# Side-chain changes in a minibinder against a Mycoplasmopsis felis DegV family protein

The starting design was a 72-residue, four-helix minibinder set against a DegV family protein from Mycoplasmopsis felis. All structures and binding outcomes described here were computed, and none was measured.

Target sequence: MKNIAIVVDSSCGLTENQAKKLDLFYLPLMIEVDGKVYREGIDVSSENLFEVFTLKSSKATTSATPIGYASELFTELSKKYDYIVVFPISQYLSSQYKFLKTLEKDFDKLRIIESVNISFTILEQINRFKDIYSKTQDIQKAIDECSNEIMN

Starting binder sequence: GKVEEVIEAVKELMRGNPKEGKEKIKKLVPEMSEEELEEVYNRLREMFKKGEFGKSLPRVVIEIFQIYREAQ

Predicted structure:
């Protein structure tokens, strides 16, 4: 049985603290409102975003996890784990997947799951990955059967 | 009405159909009035704060705002 680090981003429906309780590592997606940058699931959540973002805001944008943050996490995880498997926000909602996918060339333990999911369905995809891996001991099969599959 | 259609598209997006939901939002939001935008904002705020989609950041509300602004 290989030692696998499972990484989510903030689209999974959990805060960073909740993810830690489930033994998940965490990449915050970012927002900027009127010149101030916030880490999703760390600095802001569904409970307090609307205190800083209103329809009177001059500028509000979303963006992917900073490359330096992701690279530092993957560097540290590479020291402790045999694989790093990342379940990011759906590529239809963000460039996060494509951005993280390009890092696979720099981290041979890194596997970015092609996600068509957001929120709680990401957690279900993780459970499917774990189930397939536990039954087969085949990391590539677990990755392939979670990626590009049509959900029932 | 248009407010109800946008709310249903957000639910579709958040509940496993992000491509379809996003496509509907991109078609519907440019046609909204400011009053409809405000109603969508208020309803989504309450839904997210009540935890209807977990603790997920309501980034879709920011995206709706951007789509609306760009269409004006």
């Amino acid at each position: 049985m290989k030692n696998i680090a499972i990484v989510v981003d903030s689209s999974c429906g959990l805060t960073e603290n909740q993810a830690k309780k489930l033994d998940l590592f965490y990449l915050p997606l970012m927002i900027e409102v009127d010149g101030k940058v916030y880490r999703e699931g760390i600095d802001v959540s569904s409970e307090n975003l609307f205190e800083v973002f209103t329809l009177k805001s001059s500028k509000a944008t979303t963006s992917a996890t900073p490359i330096g943050y992701a690279s530092e996490l993957f560097t540290e995880l590479s020291k402790k784990y045999d694989y790093i498997v990342v379940f990011p926000i759906s590529q239809y909602l963000s460039s996060q997947y494509k951005f993280l996918k390009t890092l696979e060339k720099d981290f041979d333990k890194l596997r970015i799951i092609e996600s068509v999911n957001i929120s709680f369905t990401i957690l279900e995809q993780i459970n499917r990955f774990k189930d397939i891996y536990s039954k087969t001991q085949d990391i590539q099969k677990a990755i392939d059967e979670c990626s590009n599959e049509i959900m029932n | 009405g248009k407010v109800e259609e946008v709310i249903e598209a957000v639910k579709e997006l958040m509940r496993g159909n992000p491509k379809e939901g996003k496509e509907k939002i991109k078609k519907l939001v440019p046609e909204m009035s400011e009053e409809e935008l405000e109603e969508v904002y208020n309803r989504l705020r309450e839904m997210f704060k009540k935890g209807e989609f977990g603790k997920s950041l309501p980034r879709v509300v920011i995206e709706i705002f951007q789509i609306y602004r760009e269409a004006q």

The binder's first two helices lay against target Leu93, Val116 and Ile118, while helices 3 and 4 covered a hydrophobic patch formed by target Leu49, Phe50, Phe53 and Leu55. Helix 4 also made polar contacts, including a salt bridge from its Arg59 to target Glu40. Each candidate was built on the current lead, the best design up to that point, and compared with it.

## Lys55Val

The predicted effect of Lys55Val on binding was positive, and this candidate became the current lead. Near the start of helix 4, the lysine had touched target Thr15 and formed a salt bridge with target Glu47. Valine kept the backbone hydrogen bond to target Gly13 and settled against Gly13, Leu14, Ser45 and Ser46. Compact packing apparently outweighed the ion pair, which may have been worth little in competition with water.

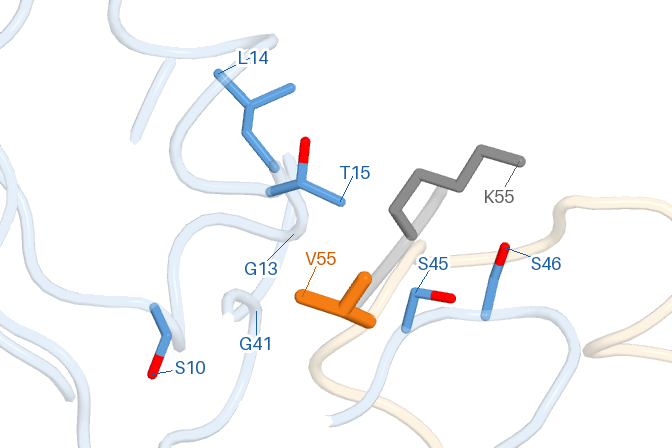
Lys55Val near target Gly13, Leu14, Ser45 and Ser46, with the old side chain gray, the new one orange and target residues blue. In every panel, a dashed line is a polar contact in that particular model; some don't hold up in repeat predictions, and the text doesn't count them.

## Pro58Asn

Pro58Asn was predicted to make a looser binder than the current lead. The helix 4 proline had rested on target Leu49 and Phe50, whereas asparagine touched Ile31 and Leu49. Losing the aromatic contact, with no side-chain hydrogen bond in return, may have been costly in this background.

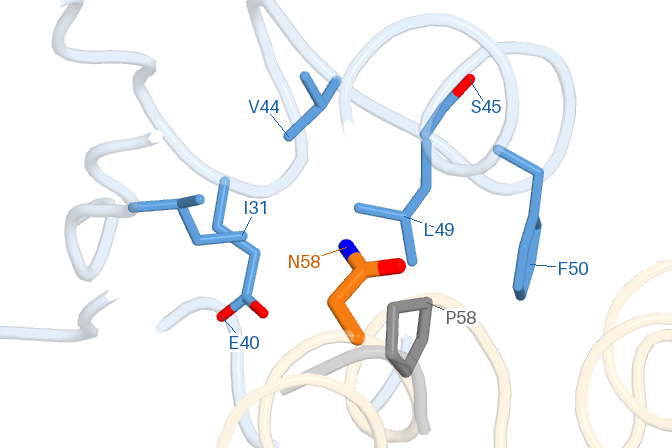
Pro58Asn beside target Ile31, Leu49 and Phe50.

## Pro18Lys

Next to the current lead, the Pro18Lys variant was predicted to bind worse. Proline in helix 2 had fitted against target Ser90, Leu93 and Val116, but lysine retained only Val116. The long, charged side chain seemed poorly suited to this close, partly hydrophobic site.

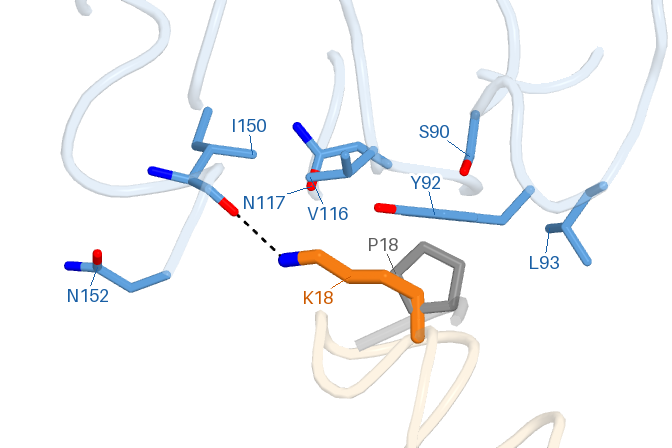
Pro18Lys near target Ser90, Leu93 and Val116.

## Pro18Thr, Tyr41Met, Ser56Ala and Pro58Asn

Together, Pro18Thr, Tyr41Met, Ser56Ala and Pro58Asn were predicted to be beneficial, and all four were carried forward. Binder Thr18 kept the proline's contacts, added target Asn117 and Ile118, and hydrogen-bonded to Ser90 and the Val116 backbone. Binder Ala56 gave up a hydrogen bond to the target Ser11 backbone but added packing on Ser119.

In helix 3, Met41 kept only target Leu55, losing the tyrosine's contacts with Phe50, Phe53 and Thr54. Binder Asn58, unfavorable alone, touched only target Leu49. Threonine's combination of methyl and hydroxyl groups offered a plausible source of the gain, although its contribution was not isolated.

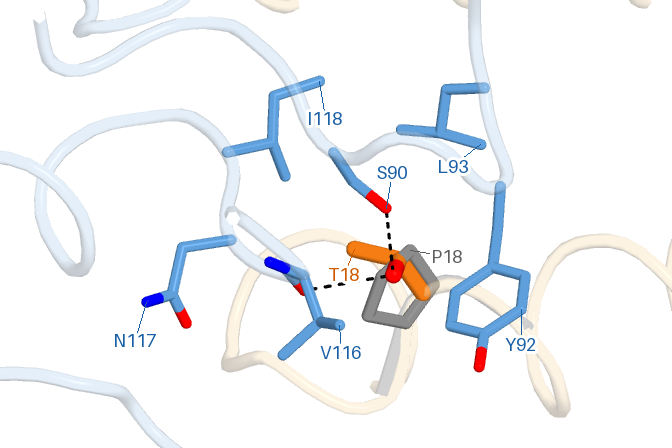
Pro18Thr among target Ser90, Leu93, Val116, Asn117 and Ile118.

## Leu13Ile, Met41Arg and Phe65Ile

With Leu13Ile, Met41Arg and Phe65Ile, the modelled binder gripped the target far less well. In helix 1, Ile13 largely withdrew from target Leu93 and Ile118. Binder Arg41 left target Leu55 for hydrogen bonds to the Phe50 and Phe53 backbones, and Ile65 in helix 4 lost target Ser57 and Ala60. The new polar bonds apparently could not offset thinner packing at three sites.

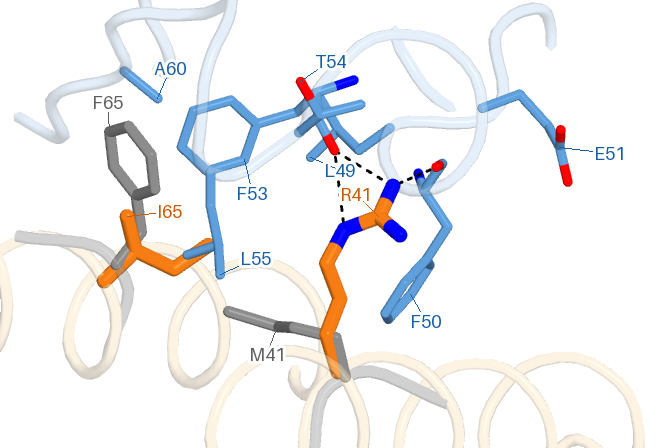
Phe65Ile and Met41Arg near target Phe50, Phe53, Leu55 and Ala60.

## Leu37Gly

Leu37Gly appeared to hurt predicted binding. The helix 3 leucine had covered target Leu55, which glycine scarcely reached. A new salt bridge from binder Glu34 to target Lys56 did not compensate, and glycine's flexibility may also have weakened the helix.

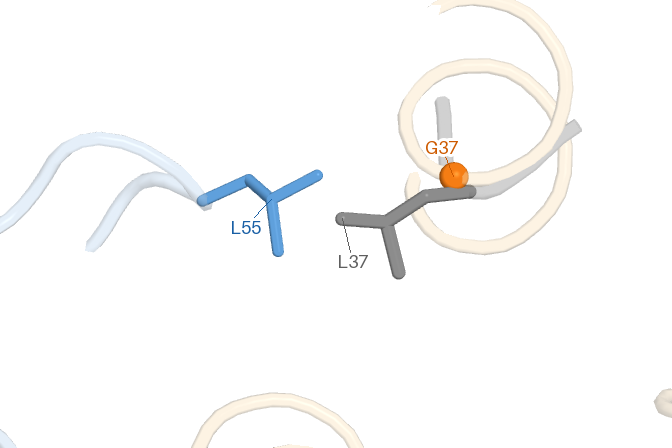
Leu37Gly opposite target Leu55.

## Arg59His

The computed effect of Arg59His was neutral, so the current lead stood. Arginine had packed on target Leu29, paired with Glu40 and hydrogen-bonded to Thr62. Histidine instead lay against target Thr62 and Ile89 and bonded to Glu40 through its own backbone. A positive charge thus seemed dispensable here.

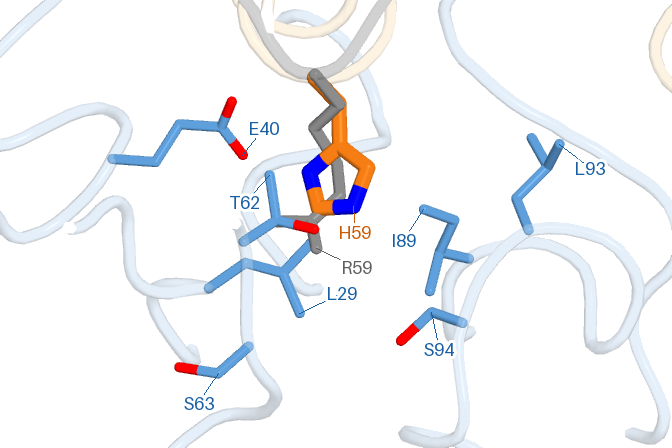
Arg59His near target Leu29, Glu40, Thr62 and Ile89.

## Leu37Tyr, Ala56Leu and Phe65Met

Leu37Tyr, Ala56Leu and Phe65Met were expected to make a much looser binder. Binder Tyr37 held no stable target contact, and Met65 lost target Leu55 and Ser57, so two side chains left Leu55 at once. Binder Leu56 reached the same residues as alanine, while Thr18 lost its packing on target Val116 and Asn117. Either uncovering Leu55 or crowding position 56 could have contributed.

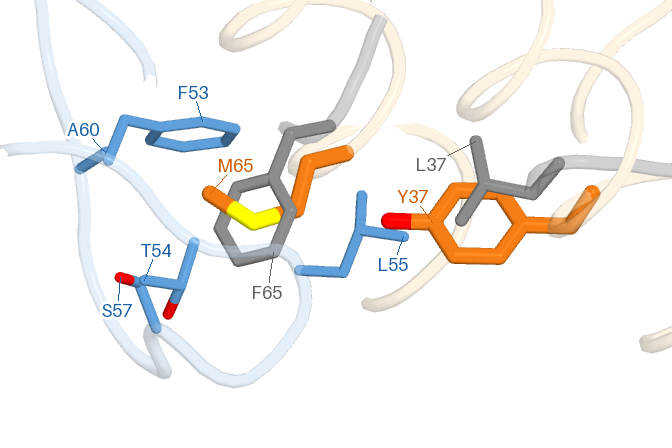
Phe65Met and Leu37Tyr near target Phe53, Leu55, Ser57 and Ala60.

## Phe48Leu, Arg59His and Gln66Glu

Next to the current lead, the candidate carrying Phe48Leu, Arg59His and Gln66Glu was predicted to bind better, and it took over. In helix 3, Leu48 kept target Ser46 and Phe50 but released Leu49. Binder His59 now packed on target Leu29, Glu40, Thr62 and Ile89, with a side-chain hydrogen bond to Glu40. Binder Glu66 retained target Thr61 but lost Ala60.

Nearby, binder Gly54 and Asn58 gained hydrogen bonds to target Ser46 and Ser45 respectively, and Met41 reached target Phe53. Because histidine alone had been neutral, the gain presumably required at least one of its companions, perhaps through a small resettling of the interface.

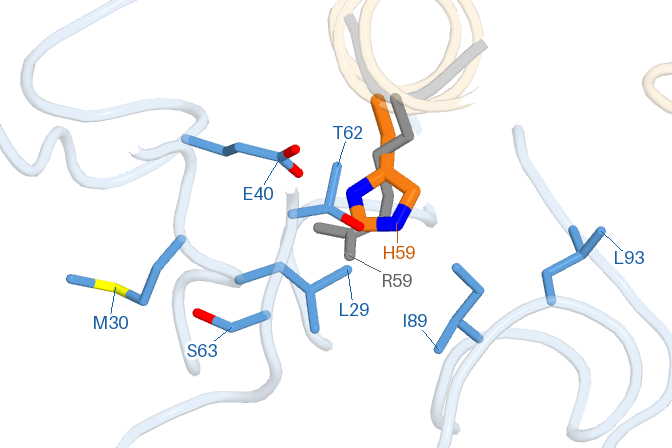
Arg59His among target Leu29, Glu40, Thr62 and Ile89.

## Glu38Leu, Leu48Glu, Ile62Leu and Glu63Met

The computed verdict on Glu38Leu, Leu48Glu, Ile62Leu and Glu63Met was unfavorable. Binder Glu48 lost target Phe50. In helix 4, Leu62 kept target Ile31, Phe53 and Thr62 but lost Leu49, Ala60 and Thr61, suggesting that isoleucine's branching fitted better. Binder position 38 still touched target Leu55 and position 63 remained peripheral, making the changes at 48 and 62 the likelier causes.

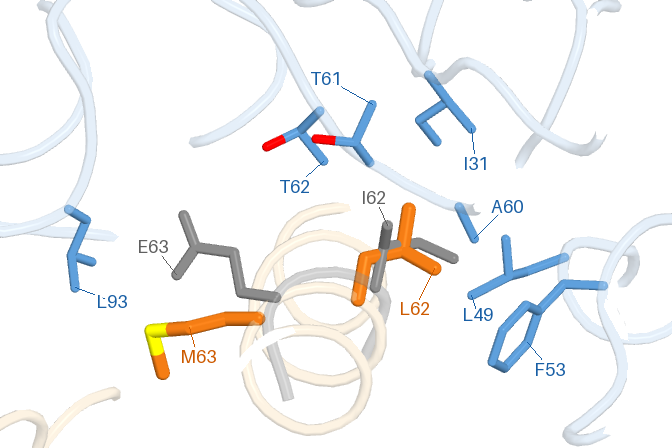
Ile62Leu and Glu63Met near target Ile31, Leu49, Phe53, Thr62 and Leu93.

## Met14Tyr

With Met14Tyr, the binder's predicted grip was weaker. The helix 1 tyrosine kept methionine's contact with target Ile118 and added Ser119, but neighboring binder Leu13 lost both Leu93 and Ile118. The rigid ring may have displaced more useful packing than it supplied.

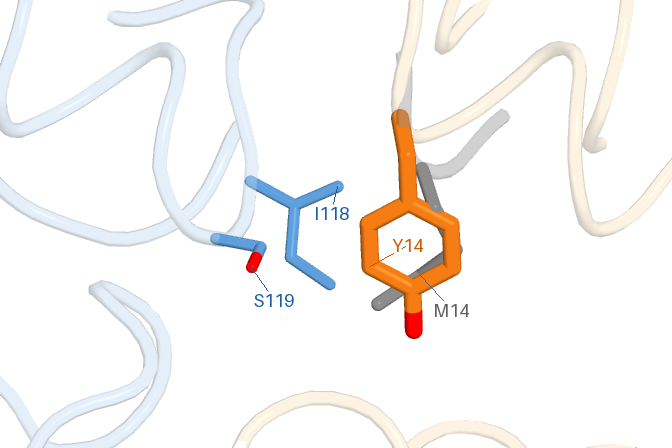
Met14Tyr beside target Ile118 and Ser119.

## Thr18Ser, Val61Thr and Glu63Met

Thr18Ser, Val61Thr and Glu63Met seemed neutral for predicted binding and were not retained. Binder Ser18 preserved both hydrogen bonds, to target Ser90 and Val116, although its packing shrank to Leu93. This suggested that the hydroxyl mattered more than the methyl. In helix 4, Thr61 kept target Leu49 and Phe50 but lost Phe53, and Met63 stayed marginal.

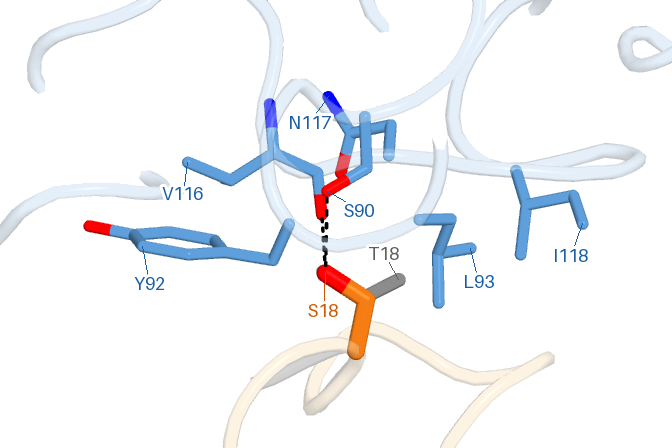
Thr18Ser near target Ser90, Leu93 and Val116.

## Leu13Phe, Met14Trp, Glu63Asp and Arg69Met

The predicted effect of Leu13Phe, Met14Trp, Glu63Asp and Arg69Met was negative. Binder Phe13 kept leucine's partners, but Trp14 moved from target Ile118 to Ser119, and Thr18 also lost Ile118. Binder Met69 gave up hydrogen bonds to the target Ser57 and Ser58 backbones, while Asp63 remained peripheral. As with tyrosine, a large ring at position 14 may have disturbed the packing around target Ile118.

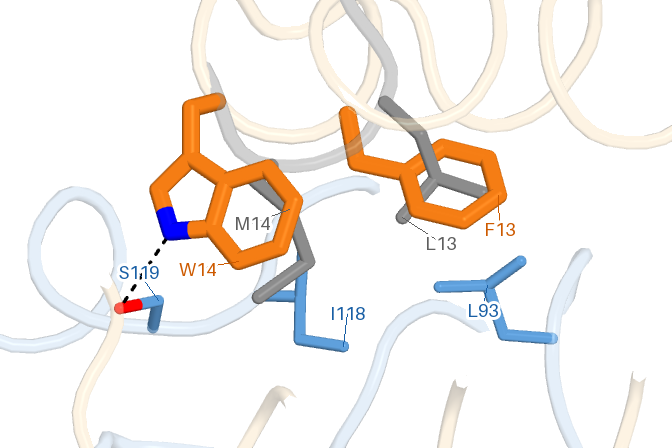
Met14Trp and Leu13Phe near target Leu93, Ile118 and Ser119.

## Arg15Ser, Gly54Thr, His59Asn and Ile62Trp

Arg15Ser, Gly54Thr, His59Asn and Ile62Trp were predicted to loosen binding greatly. Binder position 15 stayed marginal, and Thr54, in the loop before helix 4, exchanged a hydrogen bond with target Ser46 for one with Ser119. Binder Asn59 retained only target Ile89, while Trp62 bonded to Glu40 but lost Ala60 and Thr61. Binder Met41 and Leu48 also lost hydrophobic contacts, consistent with tryptophan wedging the surfaces apart, though no single change could be blamed.

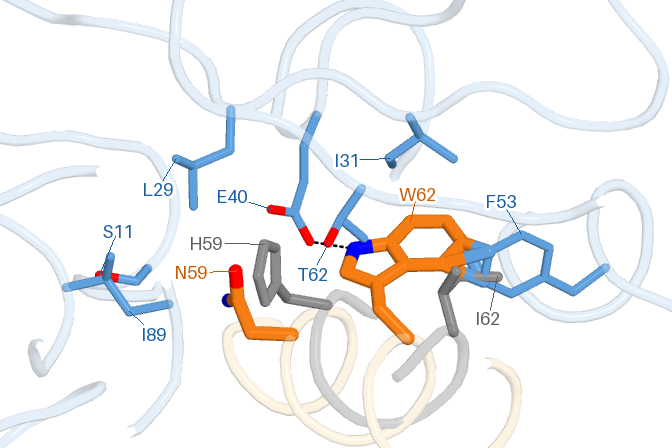
Ile62Trp and His59Asn near target Ile31, Glu40, Phe53, Thr62 and Ile89.

## Arg69Leu

The Arg69Leu variant was predicted to bind about as well as the current lead, which was kept. Near the end of helix 4, leucine lost arginine's hydrogen bonds to the target Ser57 and Ser58 backbones and only grazed that stretch. These bonds at the interface edge probably contributed little.

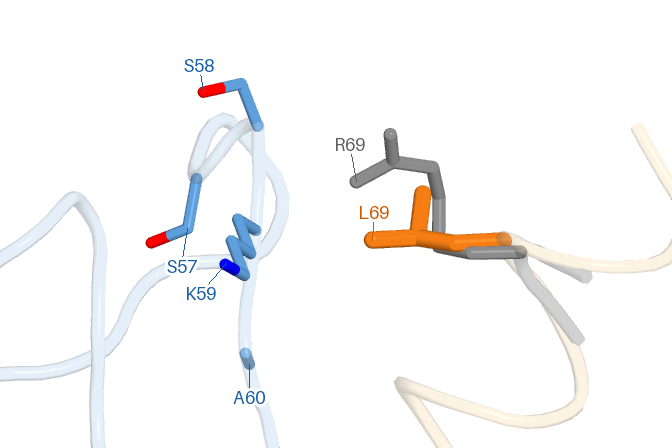
Arg69Leu beside target Ser57, Ser58, Lys59 and Ala60.

## Arg15Thr, Lys19Tyr, Asn58Leu and Phe65Ile

Arg15Thr, Lys19Tyr, Asn58Leu and Phe65Ile were jointly computed to be inconsequential and were not adopted. Binder Thr15 reached target Phe120, and Tyr19 kept the contact with target Tyr92. Binder Leu58 lost the hydrogen bond to target Ser45 but added packing on Ile31, Glu40 and Val44, whereas Ile65 retained only target Phe53. Gains and losses may have cancelled.

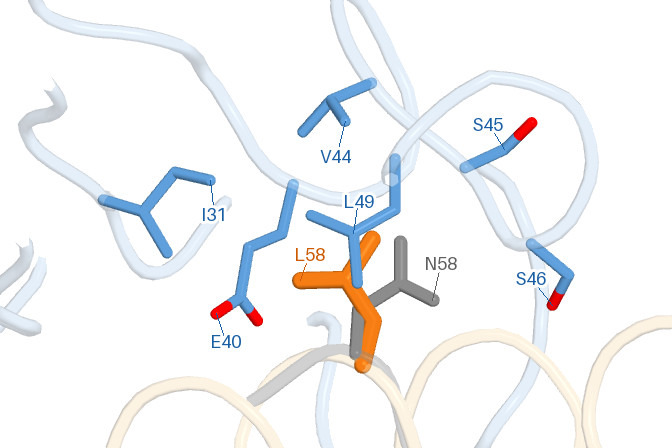
Asn58Leu among target Ile31, Glu40, Val44, Ser45 and Leu49.

## The final design and what the target favors

The best design carried Pro18Thr, Tyr41Met, Phe48Leu, Lys55Val, Ser56Ala, Pro58Asn, Arg59His and Gln66Glu. It was predicted to bind far better than the starting design, with a confidently modelled interface.

Final binder sequence: GKVEEVIEAVKELMRGNTKEGKEKIKKLVPEMSEEELEEVMNRLREMLKKGEFGVALNHVVIEIFEIYREAQ

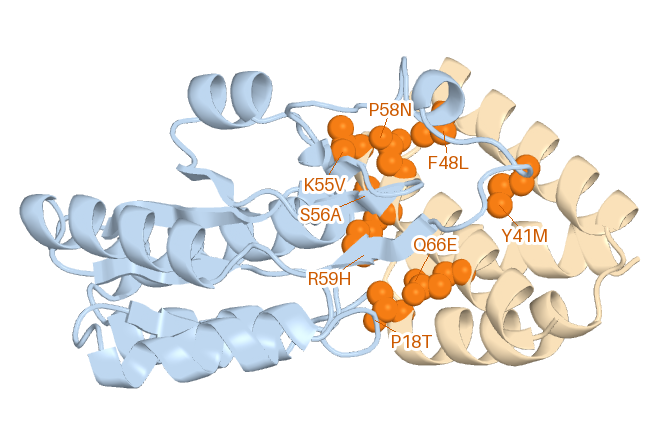
The final complex, with the target pale blue, the binder pale orange and side chains that differ from the start shown as orange spheres.

The predictions favored close hydrophobic coverage of target Ile31, Leu49, Phe50, Phe53 and Leu55. Binder Leu37 had direct support in that role, while the case for Met41, Leu48, Ile62 and Phe65 rested on combined changes. Around target Leu93, Val116 and Ile118, they favored binder Leu13, a flexible Met14 and a small hydroxyl-bearing residue at 18. At the start of helix 4, compact Val55 was preferred to lysine, and Ala56 accompanied it in the best design.

Binder position 59 accepted arginine or histidine facing target Glu40, position 58 depended on its surroundings, and position 69 did not need its charge. The predictions argued against lysine at 18, glycine at 37 and tyrosine at 14 and, less directly, against bulky aromatics at 37 or 62 and charged residues at 41 or 48.